The target was the head-to-tail stopper from Eubacteriales.

Target sequence: MLGADKTVTITHFGYDSDTDTDVEITRTLRGCSWYGKNKASAGATGLHPVRVYQCRIPEEAVSGSPLEIATGDKITCGDITATVLDWHDNRGRPSPHWYVEAS

Starting minibinder sequence: QSQPEQQLEQLIEQIYDFVFEAETKDEFDDDAMIEQLQNFINQLQQMRPQFGPQQQQQIMRIIRDLEELIIEIREYMREKRNQ

All structures here, and every verdict on whether a change strengthened, weakened or preserved binding, came from computation rather than measurement.

## Variant 1: positions 15, 24 and 25

Ile15Thr+Thr24Asp+Lys25Asp came out ahead of the starting design in the prediction. At the end of the binder's first helix, Thr24 had only grazed the target's His88 and Asn90, whereas Asp24 hydrogen-bonded to both. In the following loop, Asp25 gained a hydrogen bond from its own backbone to the target's Arg93, and the binder's Asp26 settled against that arginine. Position 15 stayed marginal to the target's Leu2, while the binder's Leu66 gained contact with it. Extra negative charge plausibly suited the area around Arg93, although no single mutation could be credited. All three were carried forward.

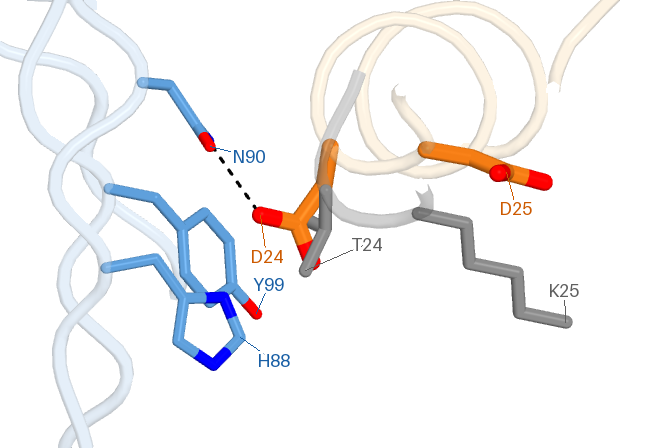
Thr24Asp and Lys25Asp near the target's His88, Asn90 and Tyr99, with old side chains in gray, new ones in orange and target residues in blue. The close-ups each come from a single predicted structure, whose polar contacts are dashed; only those that persist from model to model count as bonds in the text.

## Variant 2: position 65

With Asp65Lys, predicted binding was much weaker than for the best design so far. Asp65, in the third helix, had rested against the target's Leu2 and hydrogen-bonded to the backbone of Gly3. The variant could not be placed reliably on the target. A carboxylate can accept a hydrogen bond from a backbone amide and a lysine side chain cannot, which may explain the loss.

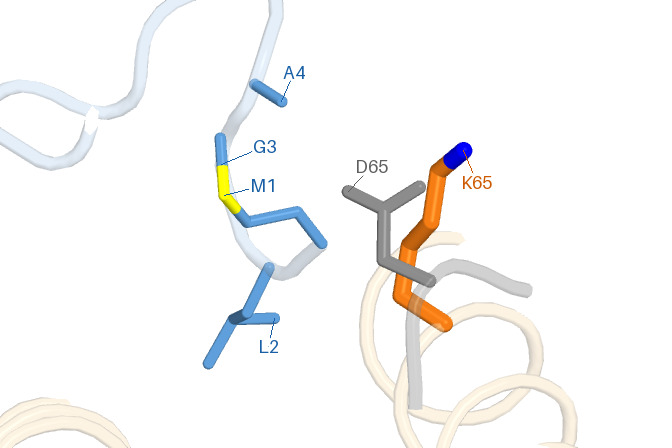
Asp65Lys beside the target's Met1, Leu2, Gly3 and Ala4.

## Variant 3: position 13

The Glu13Arg variant was expected to be a stronger binder. Both the old and new side chains, in the first helix, only brushed the target's Tyr35. The gain appeared one turn along, where the binder's Asp17 now lay against Tyr35 and hydrogen-bonded to it. Replacing a repelling acid with a base may have steadied Asp17. Arg13 joined the best design so far.

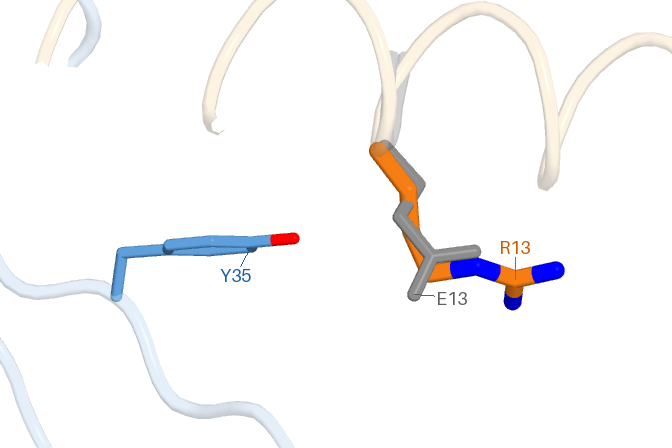
Glu13Arg beside the target's Tyr35.

## Variant 4: positions 17, 22 and 23

Asp17Asn+Ala22Pro+Glu23Ala fell far behind in the prediction and gave no dependable binding arrangement. In the first helix, Asp17 and Glu23 had formed salt bridges with the target's Lys37 and Arg56, respectively, and the backbone of Ala22 had hydrogen-bonded to the target's Arg93. The mutations removed both charges and put a proline into the helix, so several causes were possible.

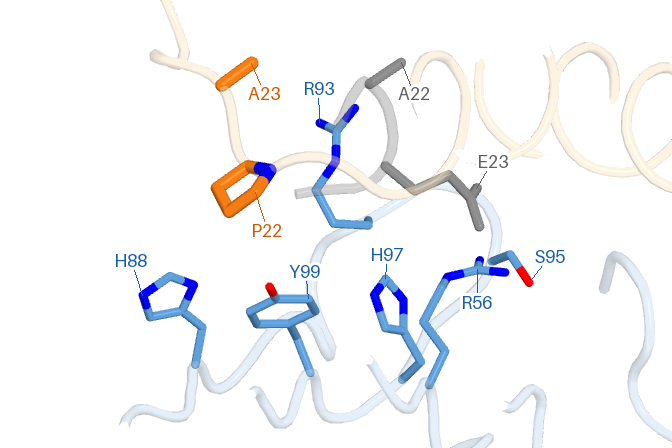
Glu23Ala and Ala22Pro, laid onto the earlier design's pose, with the target's Arg56, His88, Arg93, Ser95, His97 and Tyr99.

## Variant 5: position 73

Predicted binding was weaker with Ile73Leu. From the third helix, either side chain leaned on the target's Pro94, but the variant lost the hydrogen bond between the binder's Ala22 backbone and the target's Arg93. The different branching of leucine may have shifted the fit around this target loop. Ile73 stayed.

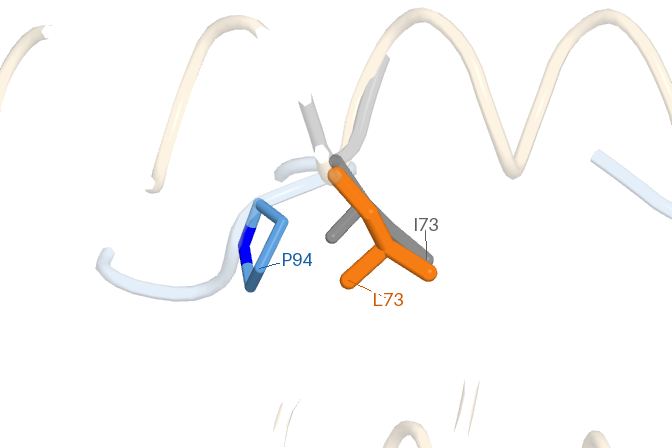
Ile73Leu next to the target's Pro94.

## Variant 6: positions 16, 25 and 76

The Tyr16Asn+Asp25Glu+Tyr76Arg variant was expected to be a much weaker binder, and its position on the target was uncertain. Tyr16, in the first helix, had covered the target's Leu2 and Tyr35, while Tyr76, in the third, had lain against Arg93 and Pro94. Losing both rings probably cost buried surface, and Arg76 would have brought positive charge toward the target's Arg93. Asp25 had bonded to that arginine through its backbone, so the effect of lengthening it was unclear.

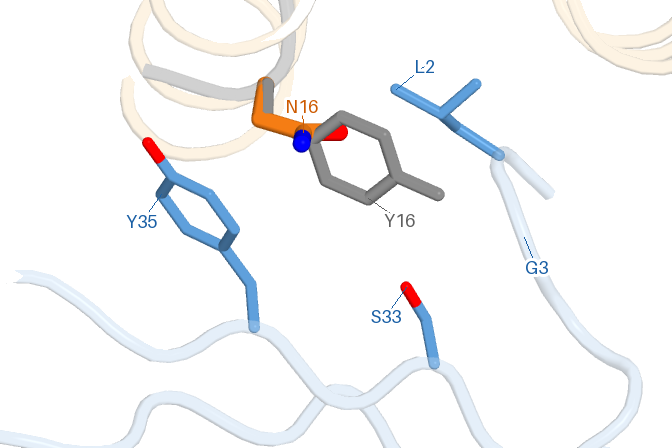
Tyr16Asn, laid onto the earlier design's pose, with the target's Leu2, Gly3, Ser33 and Tyr35.

## Variant 7: positions 19, 20 and 24

Val19Ile+Phe20Glu+Asp24Gln came out far behind in the prediction, with no trustworthy model of the complex. All three sites lay in the first helix. Phe20 had nestled against the target's strands at Ser33, Tyr35, Gln54, Cys55, Arg56 and Tyr99, so burying a charge in its place was the likeliest problem. However, the variant also altered Val19, which touched the target's Leu2, and Asp24, which bonded to His88 and Asn90.

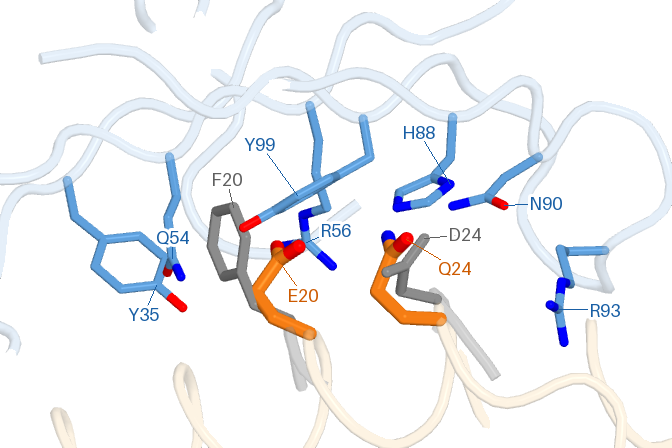
Phe20Glu and Asp24Gln with the target's Tyr35, Gln54, Arg56, His88, Asn90, Arg93 and Tyr99.

## Variant 8: position 69

Leu69Asp gave stronger predicted binding. Leu69, in the third helix, had made only slight contact with the target's Ser95. Asp69 instead hydrogen-bonded to the backbone of the target's Met1, and the binder's Asp65 also came to rest against that methionine. A short acid seemed well suited to the exposed backbone at the start of the target chain. Asp69 became part of the best design so far.

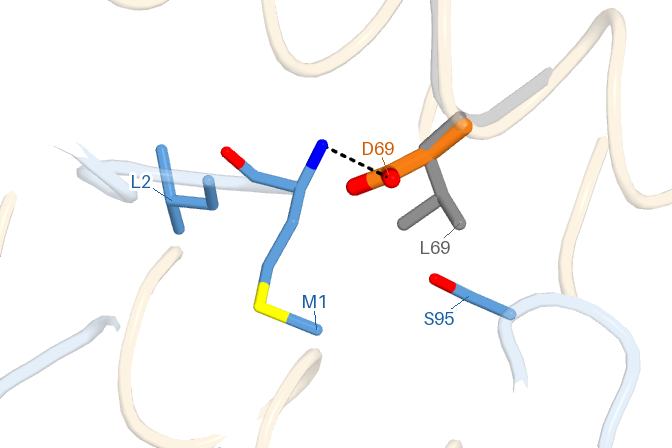
Leu69Asp with the target's Met1, Leu2 and Ser95.

## Variant 9: positions 16, 33 and 61

For Tyr16Val+Met33Thr+Arg61Ala, predicted binding was much weaker, and no convincing placement emerged. Valine at 16 would have offered less surface to the target's Leu2 and Tyr35, and alanine at 61, in the third helix, could not keep the salt bridge to the target's Asp5. Met33, in the second helix, had been peripheral to the target's Arg93. This result and variant 6 both suggested that Tyr16 mattered, though neither isolated it.

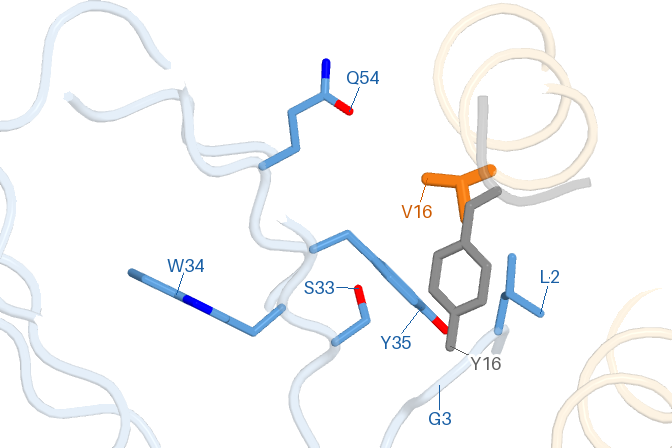
Tyr16Val with the target's Leu2, Gly3, Ser33, Trp34, Tyr35 and Gln54.

## Variant 10: position 22

Ala22Glu left the design far behind in the prediction. The backbone at 22 still bonded to the target's Arg93, and the binder's Glu23 gained hydrogen bonds to Asn90 and His97. Further back along the first helix, however, Asp17 lost its salt bridge to the target's Lys37, Phe20 lost contact with Tyr99, and Arg13 lost a backbone hydrogen bond it had by then formed with Tyr35. The glutamate side chain made no contact of its own, so it may have acted indirectly by shifting the helix.

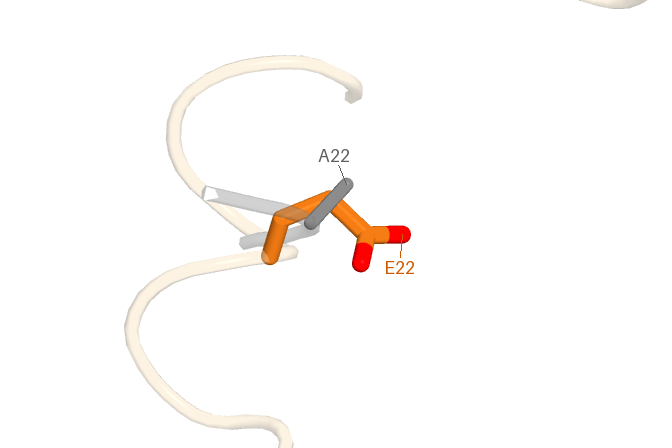
Ala22Glu, with no target residue close enough to be drawn.

## Variant 11: positions 22, 61 and 72

The Ala22Gly+Arg61Lys+Glu72Asp variant was expected to be a weaker binder. Gly22 kept the backbone bond to the target's Arg93, and Asp72, in the third helix, kept the hydrogen bond to Ser95. Lys61 scarcely reached the target's Asp5, where arginine had formed a salt bridge. The binder's Glu23 gained bonds to the target's Asn90 and His97, but Arg13, Asp17 and Asp24 lost theirs to Tyr35, Lys37 and Asn90, respectively. Lysine's shorter reach and glycine's flexibility could each have contributed.

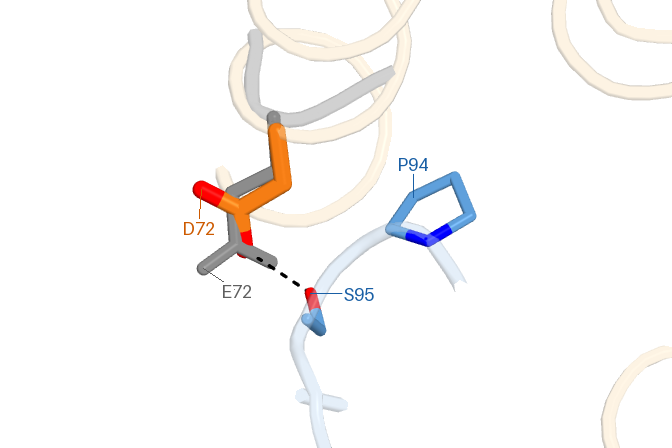
Glu72Asp beside the target's Pro94 and Ser95.

## Variant 12: positions 17, 23 and 68

Predicted binding was far weaker with Asp17Pro+Glu23Asp+Glu68Asp, and the complex could not be modelled with confidence. Proline at 17 removed the carboxylate that had served the target's Tyr35 and Lys37, and probably distorted the first helix. Asp23 kept its charge but may have been too short for the target's Arg56. Glu68, in the third helix, had only skimmed the target's Met1.

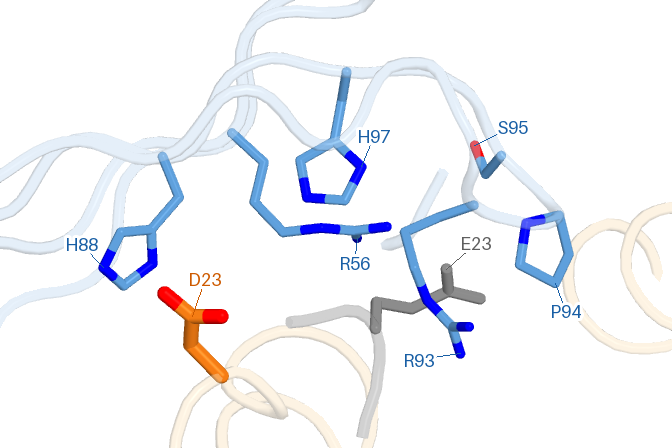
Glu23Asp, laid onto the earlier design's pose, with the target's Arg56, His88, Arg93, Pro94, Ser95 and His97.

## Variant 13: positions 13, 23 and 26

In the prediction, Arg13Trp+Glu23Leu+Asp26Glu came out well behind the best design so far. Trp13 lay against the target's Tyr35 and hydrogen-bonded to it, while the binder's Asp17 lost its hold on that ring. Leu23 touched the target's Arg56 and Pro94 but could not form a salt bridge, and Glu26, in the loop, drew away from Arg93. The added nonpolar contact apparently did not make up for these losses.

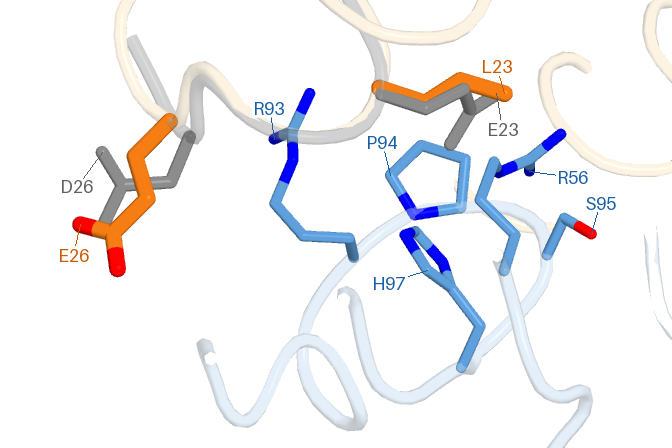
Glu23Leu and Asp26Glu with the target's Arg56, Arg93, Pro94, Ser95 and His97.

## Variant 14: position 23

The Glu23Lys variant was expected to be a far weaker binder. Lysine kept the backbone bond to the target's Arg93 and found a hydrogen bond to Ser95, but it placed a positive charge near Arg56, the glutamate's former partner. The binder's Arg13, Asp24 and Asp26 also lost interactions with the target's Tyr35, His88 and Arg93, respectively. This lone mutation gave the clearest evidence that the site preferred an acid.

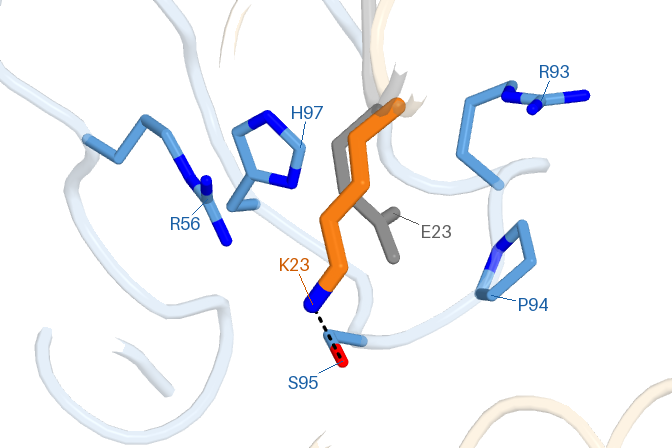
Glu23Lys with the target's Arg56, Arg93, Pro94, Ser95 and His97.

## Variant 15: positions 19, 20 and 68

Val19Gly+Phe20Tyr+Glu68Arg had much weaker predicted binding and no well-defined position on the target. Glycine removed the side chain that had met the target's Leu2 and may have loosened the first helix. The hydroxyl of Tyr20 may not have fitted the snug site that held phenylalanine, and Arg68 reversed a charge near the target's Met1. These effects could not be separated.

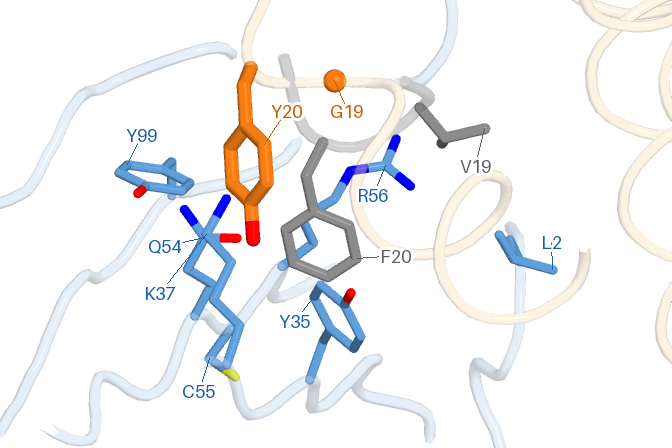
Phe20Tyr and Val19Gly, laid onto the earlier design's pose, with the target's Leu2, Tyr35, Lys37, Gln54, Cys55, Arg56 and Tyr99.

## Variant 16: position 17

Asp17His trailed by a large margin in the prediction. Histidine still lay against the target's Tyr35, but the hydrogen bond to it and the salt bridge to Lys37 were gone. The binder's Arg13 also lost its bond to Tyr35 and Asp24 slipped off His88, although Asp26 gained a backbone bond to the target's Arg93. The largely uncharged ring appeared to be a poor substitute for aspartate in this setting.

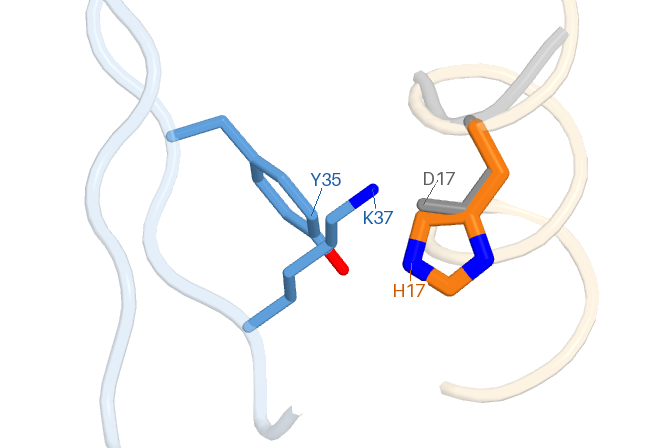
Asp17His beside the target's Tyr35 and Lys37.

## Variant 17: positions 17, 23 and 72

With Asp17Phe+Glu23Ala+Glu72Gln, predicted binding was again far weaker, and no reliable complex was obtained. As in variant 4, the acids facing the target's Lys37 and Arg56 were removed together, which probably contributed. Gln72 could in principle have kept the hydrogen bond to the target's Ser95, but it took away another negative charge.

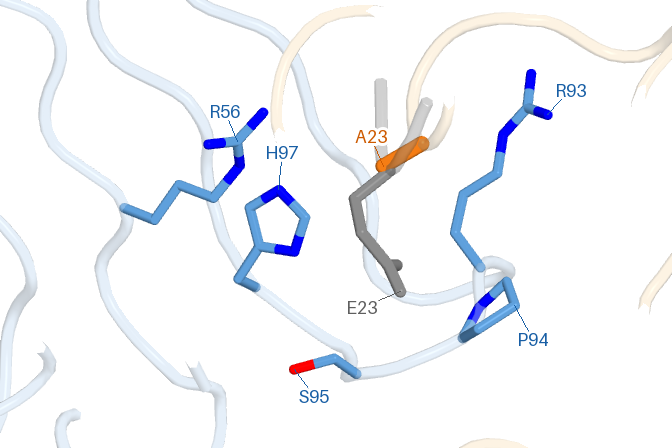
Glu23Ala with the target's Arg56, Arg93, Pro94, Ser95 and His97.

## Variant 18: positions 13, 17 and 30

Arg13Gln+Asp17Ile+Asp30Lys came out about level with the best design so far in the prediction. Gln13 rested on the target's Tyr35, Ile17 lay against Lys37 without a salt bridge, and Lys30, in the second helix, moved into contact with the target's Pro94. A backbone bond to the target's Arg93 was lost at the binder's Ala22 and gained at Asp24, which left the target's His88 and Tyr99 rings. New surface contact may have offset the lost polar bonds, so the Lys37 salt bridge was evidently not indispensable. These mutations were not carried forward.

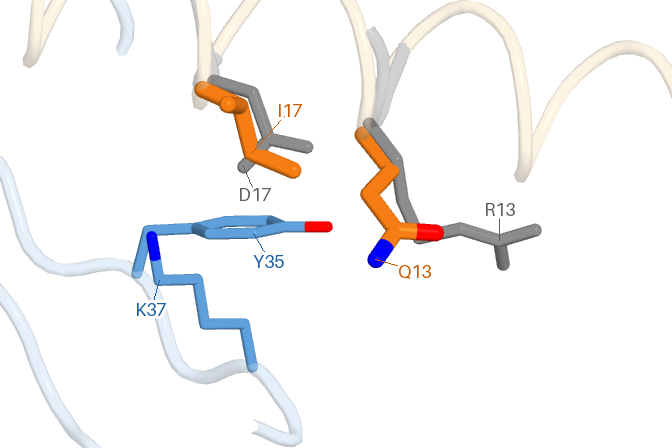
Asp17Ile and Arg13Gln beside the target's Tyr35 and Lys37.

## The final design and what the target favored

The best design overall was variant 8, carrying Glu13Arg+Ile15Thr+Thr24Asp+Lys25Asp+Leu69Asp. It was expected to be a much stronger binder than the starting design, and its interface was modelled with confidence.

Final sequence: QSQPEQQLEQLIRQTYDFVFEAEDDDEFDDDAMIEQLQNFINQLQQMRPQFGPQQQQQIMRIIRDLEEDIIEIREYMREKRNQ

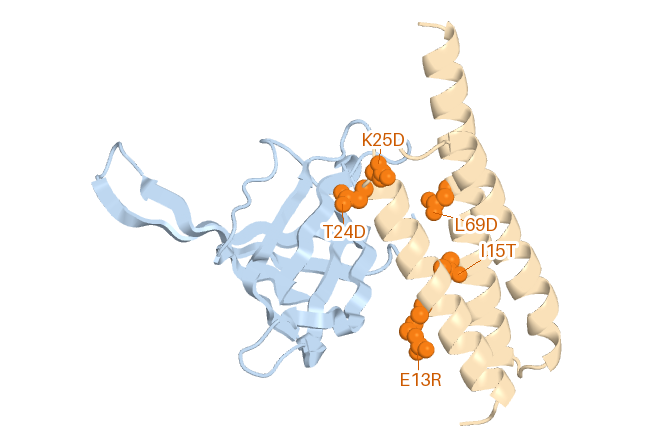
The whole final complex, with the target in pale blue, the binder in pale orange and the side chains that differ from the start as orange spheres.

The predictions favored a nonpolar center on the binder's first helix, with Phe20 against the target's strands, Tyr16 across the target's Leu2 and Tyr35, and Val19 beside Leu2. These residues were only changed alongside others, so their individual importance was inferred. In the third helix, the binder's Ile62 and Leu66 also met the target's Leu2, while Ile73 and Tyr76 covered the target's Arg93 and Pro94 loop.

Around that center, the predictions favored acids on the binder: Glu23 for the target's Arg56, Asp24 for His88 and Asn90, Asp25 and Asp26 near Arg93, and Asp65 and Asp69 for the backbone at the start of the target chain. Asp17 suited the target's Tyr35 and Lys37, though isoleucine was tolerated with accompanying mutations. Arginine had a place at the binder's position 13, where it came out ahead of glutamate, and at 61, opposite the target's Asp5.

The clearest things to avoid, each predicted to weaken binding on its own, were lysine at the binder's positions 23 or 65, histidine at 17, glutamate at 22 and, less severely, leucine at 73. Variants that put proline or glycine in the first helix, or replaced an interface aromatic residue, also fell behind in the predictions, though always in combination with other mutations.